The target is 8-oxo-dGTP diphosphatase: MKIIDVAVGVIKRDNQIFISKRADELHQGGLWEFPGGKVEQQETVEQATARELLEEIGIKVLEQSEFMLIEHDYGDKQVRLHIQLIDKFLNEPSGKEGQRTQWVAIENLHLLAFPAANKAIIEKLESVF

The starting design is a 63-residue minibinder: MLKWEGYTFYLVRKLKDNWYVAEEYKDDILEDYFYAKVEDGIAYIYEDFAGLMFLYAEIPLNQ

Here is the predicted structure of the unmutated complex.
């Protein structure tokens, strides 16, 4: 069984979460998402999270903590989503790769269209905060 | 309208190439959103994790 680790950043400032929408699928047509990417070989989850967030939205992570670990079994491989809470960072986040972005209040996340796989993240955010 | 394992999928928004946003319904209630790629008469339904796509279902268009 092959294991794929994915780092996902939940960037929180006060009661708001920073989210993005991929530009290259349609400028405004796709689904919302949390920034992140694959954990590379010889890289920790924390290192991957910081690298991806700097590349995609231009922030320097100062503190992060494990918010959730979500596992999905696809038969011949297992995907582990490492959901990292980022509540201290430098720079204003922006769509460095041309993606559309916004800050959204936690209580309003359920009003936006996210891929099904992100549903548990939103539910936990609404329950904890 | 595509039926799969007690769910109904609608391809509701065409994206670039043959990609779509798909809505998943159960009992006429919107449950979830997915991406779909249509190719050779099949809708390939994907879950998306931070830009990484994982195949969730394959649904023939002519069922």
């Amino acid at each position: 069984m092959k294991i794929i680790d994915v780092a996902v950043g939940v960037i929180k400032r006060d009661n708001q979460i920073f989210i993005s929408k991929r530009a290259d699928e349609l400028h405004q047509g796709g689904l919302w998402e949390f920034p992140g990417g694959k954990v590379e070989q010889q890289e920790t989850v924390e290192q991957a999270t910081a690298r991806e967030l700097l590349e995609e939205i231009g922030i320097k992570v100062l503190e992060q903590s494990e918010f959730m670990l979500i596992e999905h079994d696809y038969g011949d491989k297992q995907v582990r989503l490492h959901i990292q809470l980022i509540d201290k960072f430098l720079n204003e986040p922006s769509g460095k790769e041309g993606q559309r972005t916004q800050w959204v209040a936690i209580e309003n996340l359920h009003l936006l269209a996210f891929p099904a796989a992100n549903k548990a993240i939103i539910e936990k955010l609404e329950s904890v905060f | 309208m595509l039926k799969w394992e007690g769910y109904t999928f609608y391809l509701v928004r065409k994206l670039k190439d043959n990609w779509y946003v798909a809505e998943e319904y159960k009992d006429d209630i919107l449950e979830d959103y997915f991406y779909a790629k249509v190719e050779d008469g099949i809708a390939y339904i994907y879950e998306d994790f931070a830009g990484l796509m994982f195949l969730y279902a394959e649904i023939p268009l002519n069922q």

The site includes a largely hydrophobic patch on the target's strands (Ile4, Val6, Val79, Leu81), loops carrying Gly29, Leu31 and Tyr74, and a helical stretch from Ala116 to Lys119. The binder meets it mainly through strands 2, 4, 5 and 6. All structures and binding effects described here are computed, with none measured. Each variant is made from the best design so far, called the template, and compared with it.

Is the Y33I variant predicted to bind more poorly than the template?

Result: Yes, predicted binding is weaker. On binder strand 4, Tyr33 rests against the target's Leu31 and Ala113 and forms a backbone-to-backbone hydrogen bond with Ala116. With isoleucine, the binder cannot be placed reliably, suggesting that a shorter, branched side chain is a poor substitute for the ring.

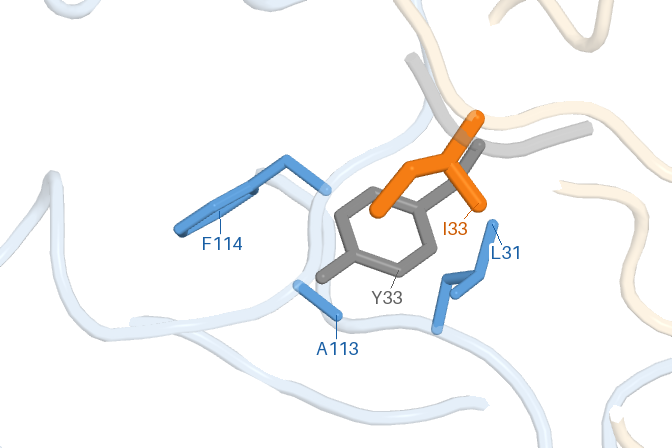
Y33I is shown with the old side chain in gray, the new one in orange, and target residues Leu31, Ala113 and Phe114 in blue. Only one of the repeated predictions is pictured each time, with dashes for its possible hydrogen bonds; the text counts only contacts that most of the models share.

Is Y33V expected to enhance or reduce affinity?

Result: It is expected to reduce it. Valine is smaller still and also leaves the binding mode uncertain. Although it generally suits strands, it probably cannot cover the target's Leu31 and Ala113 as tyrosine does.

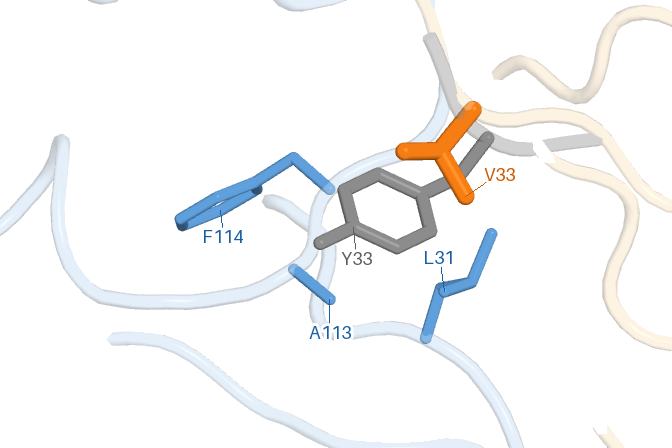
Y33V is shown beside target residues Leu31, Ala113 and Phe114.

After F34V, does modelled binding go down?

Result: Yes, modelled binding falls sharply. The binder's Phe34, next along strand 4, lies against the target's Ala116. The valine variant has no dependable placement, so a need for the broad aromatic surface is only an inference.

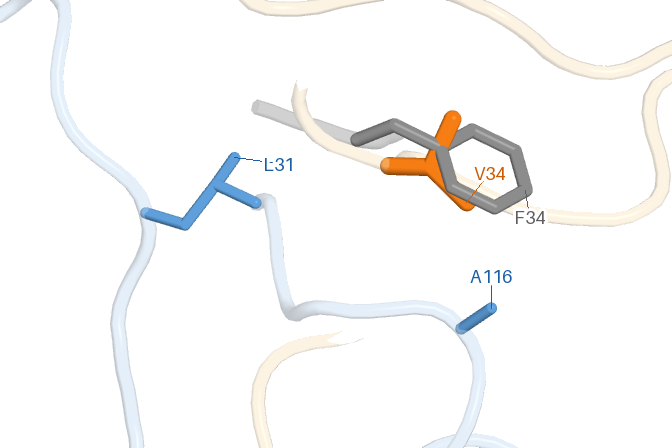
F34V is shown with target residues Leu31 and Ala116.

Would D32K be expected to bind less well than the template?

Result: No, predicted binding is comparable. Asp32 on binder strand 4 contacts the target's Ala116 and forms a salt bridge with Lys119. Lysine keeps the contact but loses the bridge, while binder Leu15 and Val21 gain contact with the target's Gly30. Either the bridge matters little or these gains offset it. The template keeps aspartate.

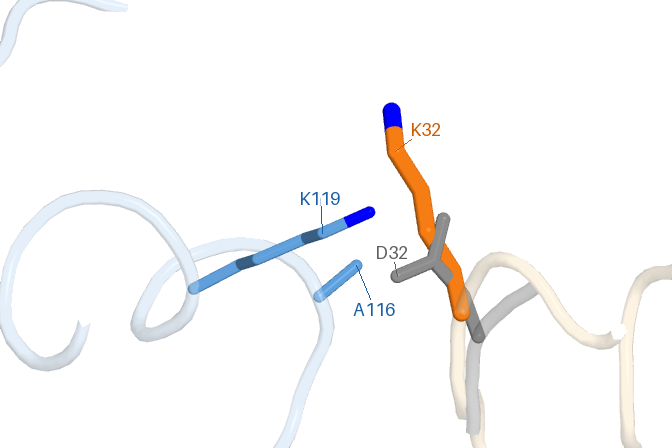
D32K is shown with target residues Ala116 and Lys119.

Should we expect L52P to raise or lower affinity?

Result: Expected affinity is far lower. Leu52 on binder strand 6 sits against the target's Val6 and Lys38, and with proline no convincing complex emerges. Proline restricts the backbone and lacks an amide hydrogen, so it may distort the strand as well as remove hydrophobic contact.

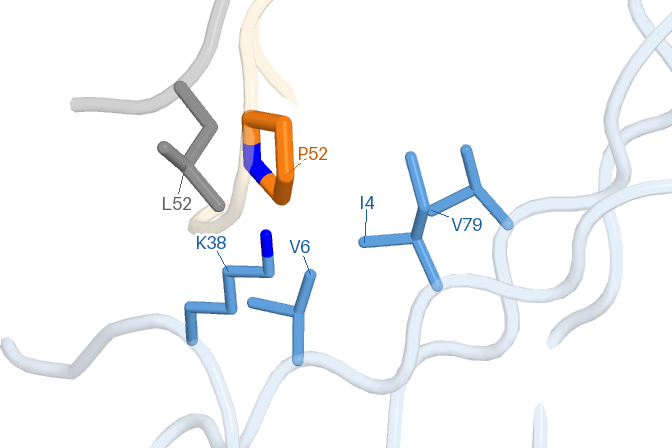
L52P is laid onto the earlier design's pose, with target residues Ile4, Val6, Lys38 and Val79.

Does predicted binding drop with Y35E?

Result: Yes, it is predicted to drop. Tyr35 on binder strand 4 leans on the target's Leu31 and hydrogen-bonds to its backbone. Glutamate only grazes His27 and Leu31, and binder Leu15 and Leu52 lose touch with the target's Leu26 and Lys38, respectively. A carboxylate seems ill suited to a spot where tyrosine offers both a nonpolar face and a hydroxyl.

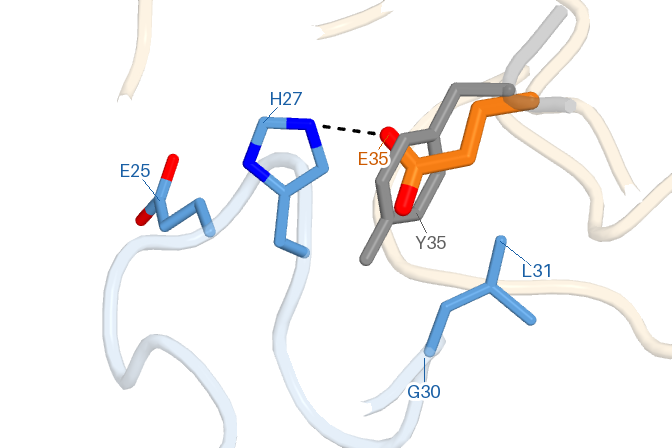
Y35E is shown with target residues Glu25, His27, Gly30 and Leu31.

Is L52F computed to be a poorer binder than the template?

Result: No, computed binding is about the same. Phenylalanine meets the target's Val6 and Lys38 as leucine does, suggesting room for a larger hydrophobic group. Elsewhere, binder Arg13 loses its hydrogen bond to the target's Gly29 backbone, and binder Leu15 parts from the target's Leu26. Leucine stays.

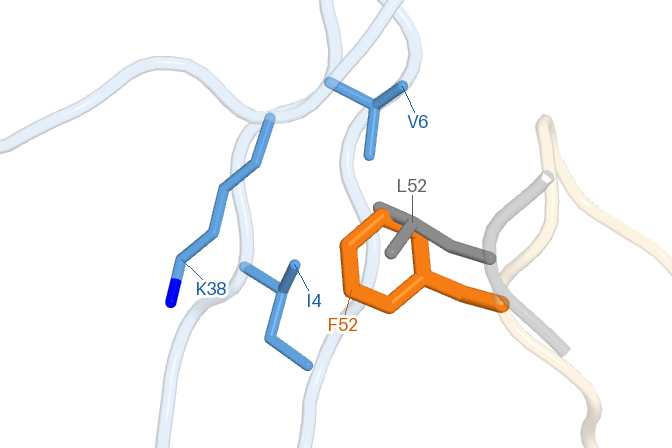
L52F is shown with target residues Ile4, Val6 and Lys38.

Is Y33L predicted to strengthen or weaken binding?

Result: It is predicted to weaken it. Leucine preserves tyrosine's contacts with the target's Leu31 and Ala113 and the backbone hydrogen bond to Ala116, so the contacts do not explain the loss. Taken with isoleucine and valine, it suggests that binder position 33 prefers tyrosine's ring to an aliphatic group.

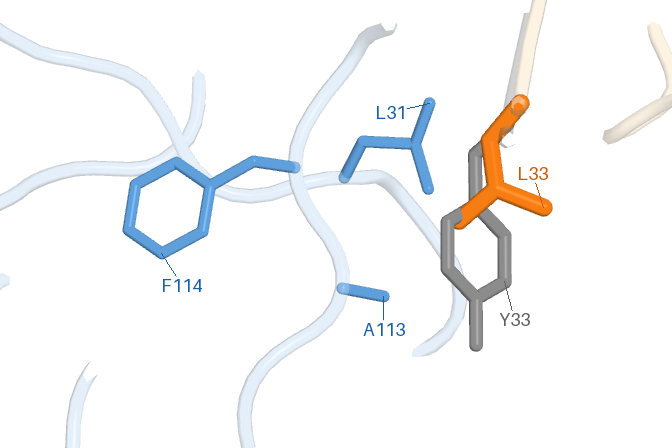
Y33L is shown beside target residues Leu31, Ala113 and Phe114.

After E47N+M53H, does computed binding decline?

Result: Yes, computed binding declines steeply. Glu47 on binder strand 5 hydrogen-bonds to the target's Tyr74, while Met53 on strand 6 only brushes the target's Arg22. The variant cannot be positioned with confidence. Losing the carboxylate is a plausible cause, but the two substitutions cannot be separated here.

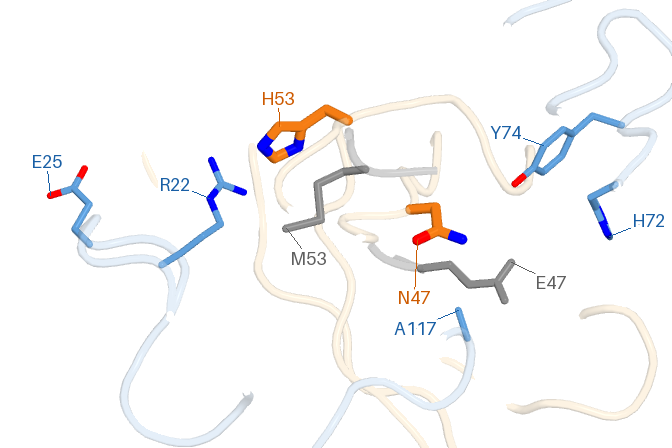
E47N+M53H is shown with target residues Arg22, Glu25, His72, Tyr74 and Ala117.

Is F49S predicted to bind more weakly than the template?

Result: Yes, predicted binding is much weaker. Phe49 on binder strand 5 nestles against the target's His72, Leu81 and Ala117. With small, polar serine there is no trustworthy placement, suggesting that this template relies on that hydrophobic contact.

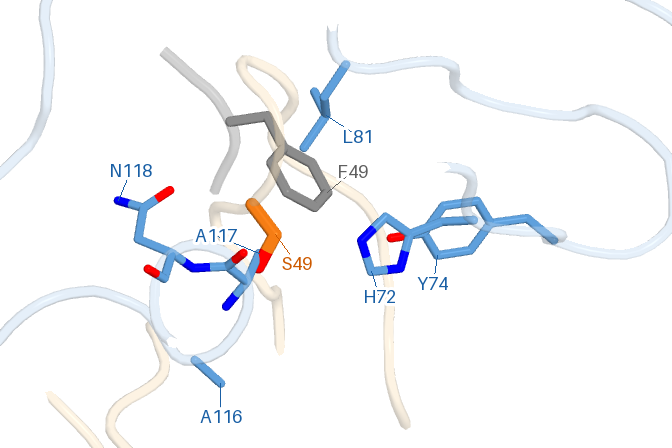
F49S is laid onto the earlier design's pose, with target residues including His72, Tyr74, Leu81 and Ala117.

Is E31Q expected to be affinity-enhancing or affinity-reducing?

Result: It is expected to be neither. Glu31 on binder strand 4 hydrogen-bonds to the target's Lys119 through its own backbone, and glutamine does likewise. That probably explains why the charge is dispensable. The template is unchanged.

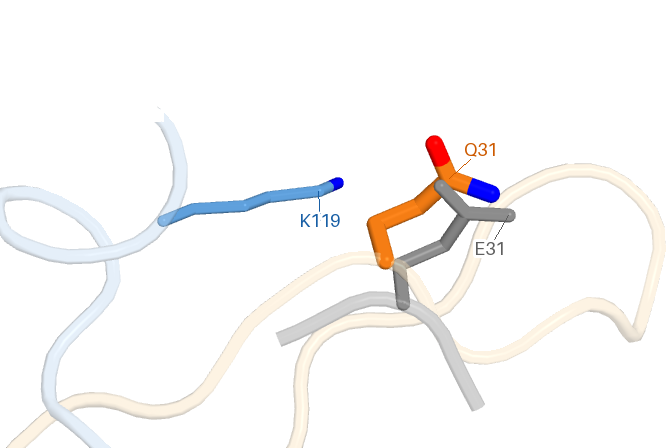
E31Q is shown with target residue Lys119.

Does modelled binding fall with E47Y?

Result: Yes, modelled binding falls a long way. Tyrosine replaces the binder carboxylate that hydrogen-bonds to the target's Tyr74, and no reliable complex results. The ring may be too bulky for this spot, or the acidic group may be needed.

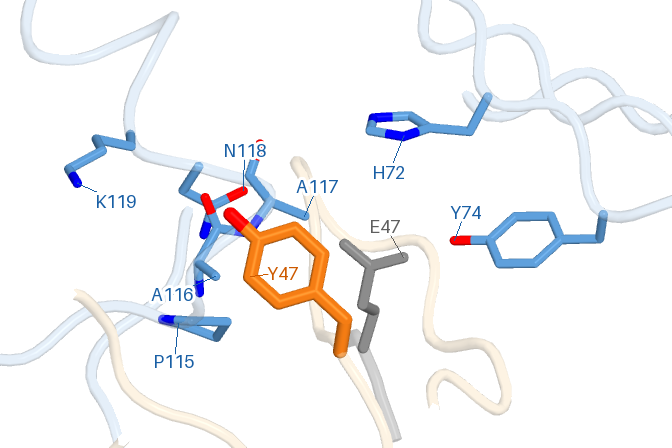
E47Y is laid onto the earlier design's pose, with target residues including His72, Tyr74, Ala116 and Ala117.

Would E47D be expected to bind more poorly than the template?

Result: No, it is predicted to bind more strongly. Aspartate keeps the hydrogen bond to the target's Tyr74, and binder Leu15 gains contact with the target's Gly30. The contacts change little, but holding the same charge on a shorter, less flexible side chain may give a better fit. This variant becomes the template.

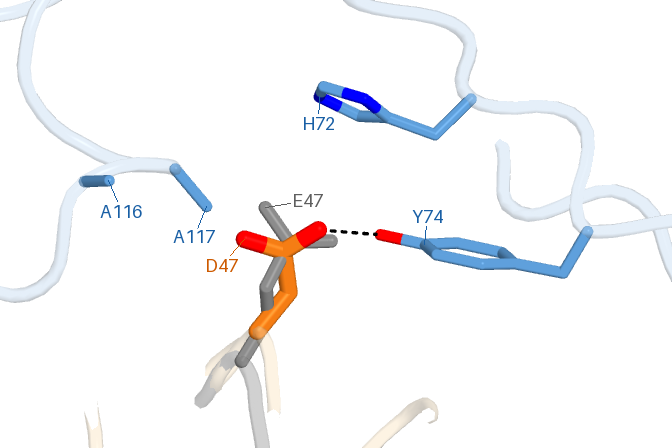
E47D is shown with target residues His72, Tyr74, Ala116 and Ala117.

Should F49A raise or lower predicted affinity?

Result: Predicted affinity is far lower. In this template, binder Phe49 is surrounded by the target's His72, Tyr74, Val79, Leu81 and Ala117. Trimming it to a methyl group leaves the binding mode unresolved, so the ring appears to help seat this version of the binder.

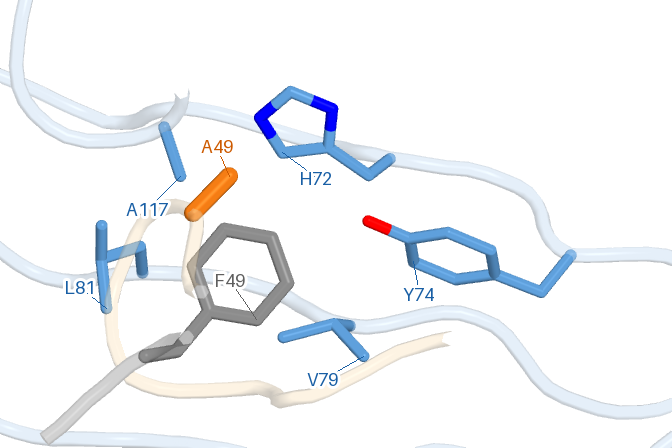
F49A is laid onto the earlier design's pose, with target residues His72, Tyr74, Val79, Leu81 and Ala117.

After E24Q+M53S, does computed binding go down?

Result: No, computed binding goes up instead. Position 24 on binder strand 3 has no lasting target contact before or after. On strand 6, Met53 skims the target's Leu26 and His27, whereas serine skims Arg22 and His27. Elsewhere, binder Trp19 meets the target's His27, the backbone of binder Asp48 hydrogen-bonds to the target's Asn118, and binder Phe49 trades the target's His72 for Val6. The benefit may come from a subtle reseating, and neither substitution can be credited alone. Both enter the template.

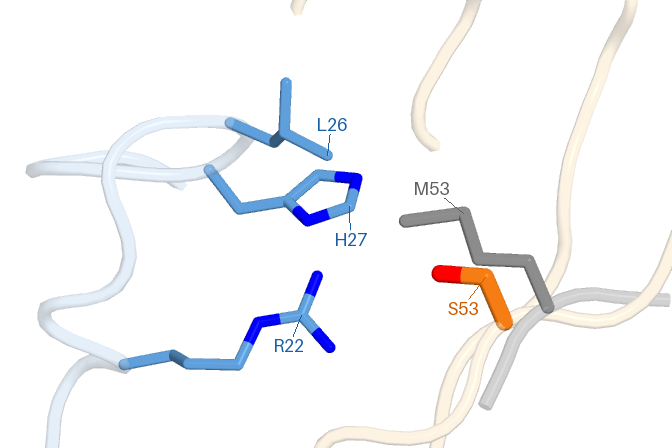
M53S is shown with target residues Arg22, Leu26 and His27.

Is R13S+S53W modelled as a poorer binder than the template?

Result: Yes, modelled binding is weaker. Arg13 on binder strand 2 hydrogen-bonds to the target's Gly30 backbone, despite lying near the like-charged Lys21, while serine makes no persistent contact. Binder Trp53 settles against the target's Leu26 and His27, but binder Trp19 and Tyr35 lose that histidine. Binder Asp48 exchanges a salt bridge with the target's Arg22 for a hydrogen bond to His27, and binder Leu15 gains the target's Leu26 and Gly29. The missing arginine, crowding by tryptophan, or both could be responsible, and neither substitution is kept.

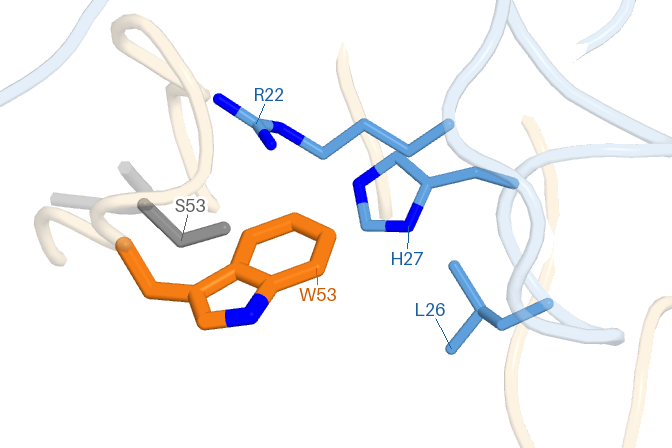
S53W is shown with target residues Arg22, Leu26 and His27.

Is S53Q expected to enhance or reduce affinity?

Result: It is expected to do neither. Glutamine makes only glancing contact with the target's Arg22. Binder Tyr35 shifts from the target's His27 to Arg22, binder Phe49 regains the target's His72, and binder Trp19 loses the target's Leu26 and His27. These changes may roughly cancel, and serine stays.

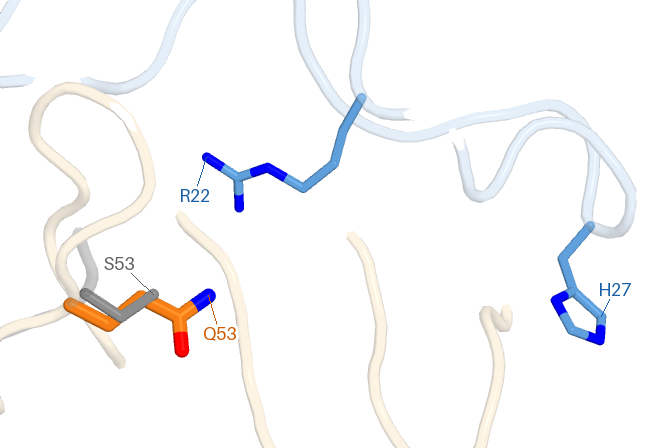
S53Q is shown with target residues Arg22 and His27.

With F49A made on the current template, does predicted binding go down?

Result: No, it is predicted to go up. Binder Phe49 contacts the target's Val6, Tyr74, Val79, Leu81 and Ala117, of which alanine retains only Leu81. Binder Asp47 gains contact with the target's Ala116, while binder Phe54 loses the target's Lys77. The smaller residue may let strand 5 settle closer to the target's helix. The same substitution fares far worse without E24Q+M53S, so its effect depends on that background, though the contacts do not show why. It is carried forward.

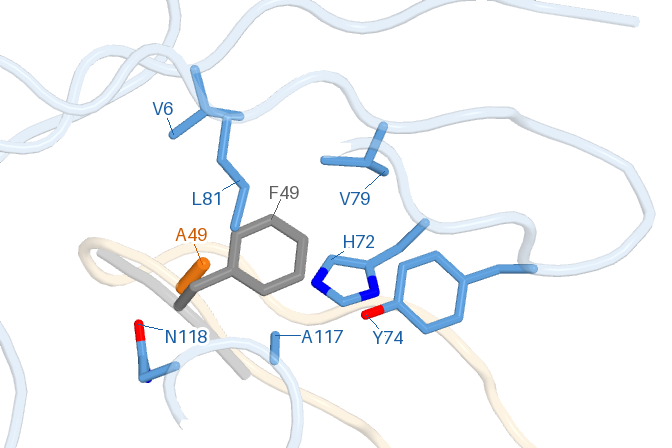
F49A is shown with target residues including Val6, Tyr74, Val79, Leu81 and Ala117.

The best design overall carries E24Q+E47D+F49A+M53S and is predicted to bind far better than the start, with a confidently modelled interface: MLKWEGYTFYLVRKLKDNWYVAEQYKDDILEDYFYAKVEDGIAYIYDDAAGLSFLYAEIPLNQ

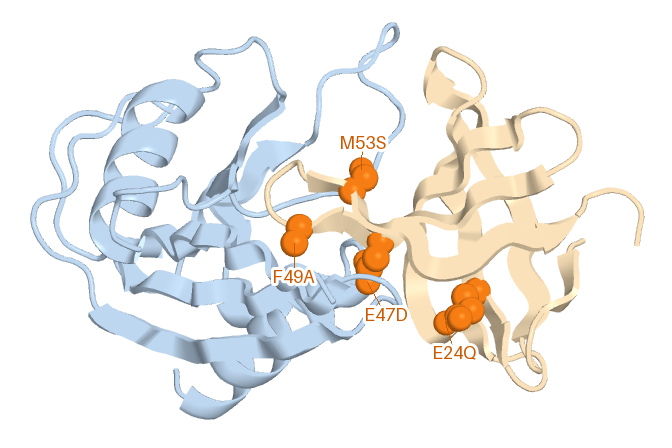
The final complex is shown with the target in pale blue, the binder in pale orange, and side chains that differ from the start as orange spheres.

For this target, the predictions favor an aromatic run on binder strand 4, with Tyr33, Phe34 and Tyr35 covering the target's Leu31, Ala113 and Ala116. Aliphatic replacements at 33 or 34 and glutamate at 35 are best avoided, whereas the negative charges at 31 and 32 appear optional. On strand 6, they favor a hydrophobic residue at 52, leucine or phenylalanine but not proline, against the target's Val6 and Lys38. Binder Phe54, although never varied, adds contact with the target's Tyr74 and Val79.

On strand 5, the predictions favor a short acid at 47 and disfavor bulky tyrosine. In the final model, binder Asp47 hydrogen-bonds to the target's Tyr74 and to the backbone of Ala116 and Ala117. Binder position 53 accepts polar serine or glutamine, while histidine and tryptophan appear only in double variants that fare worse. Position 49 depends on its setting: phenylalanine is favored before E24Q+M53S and alanine afterward, so a rejected substitution can be worth retesting once the template has changed.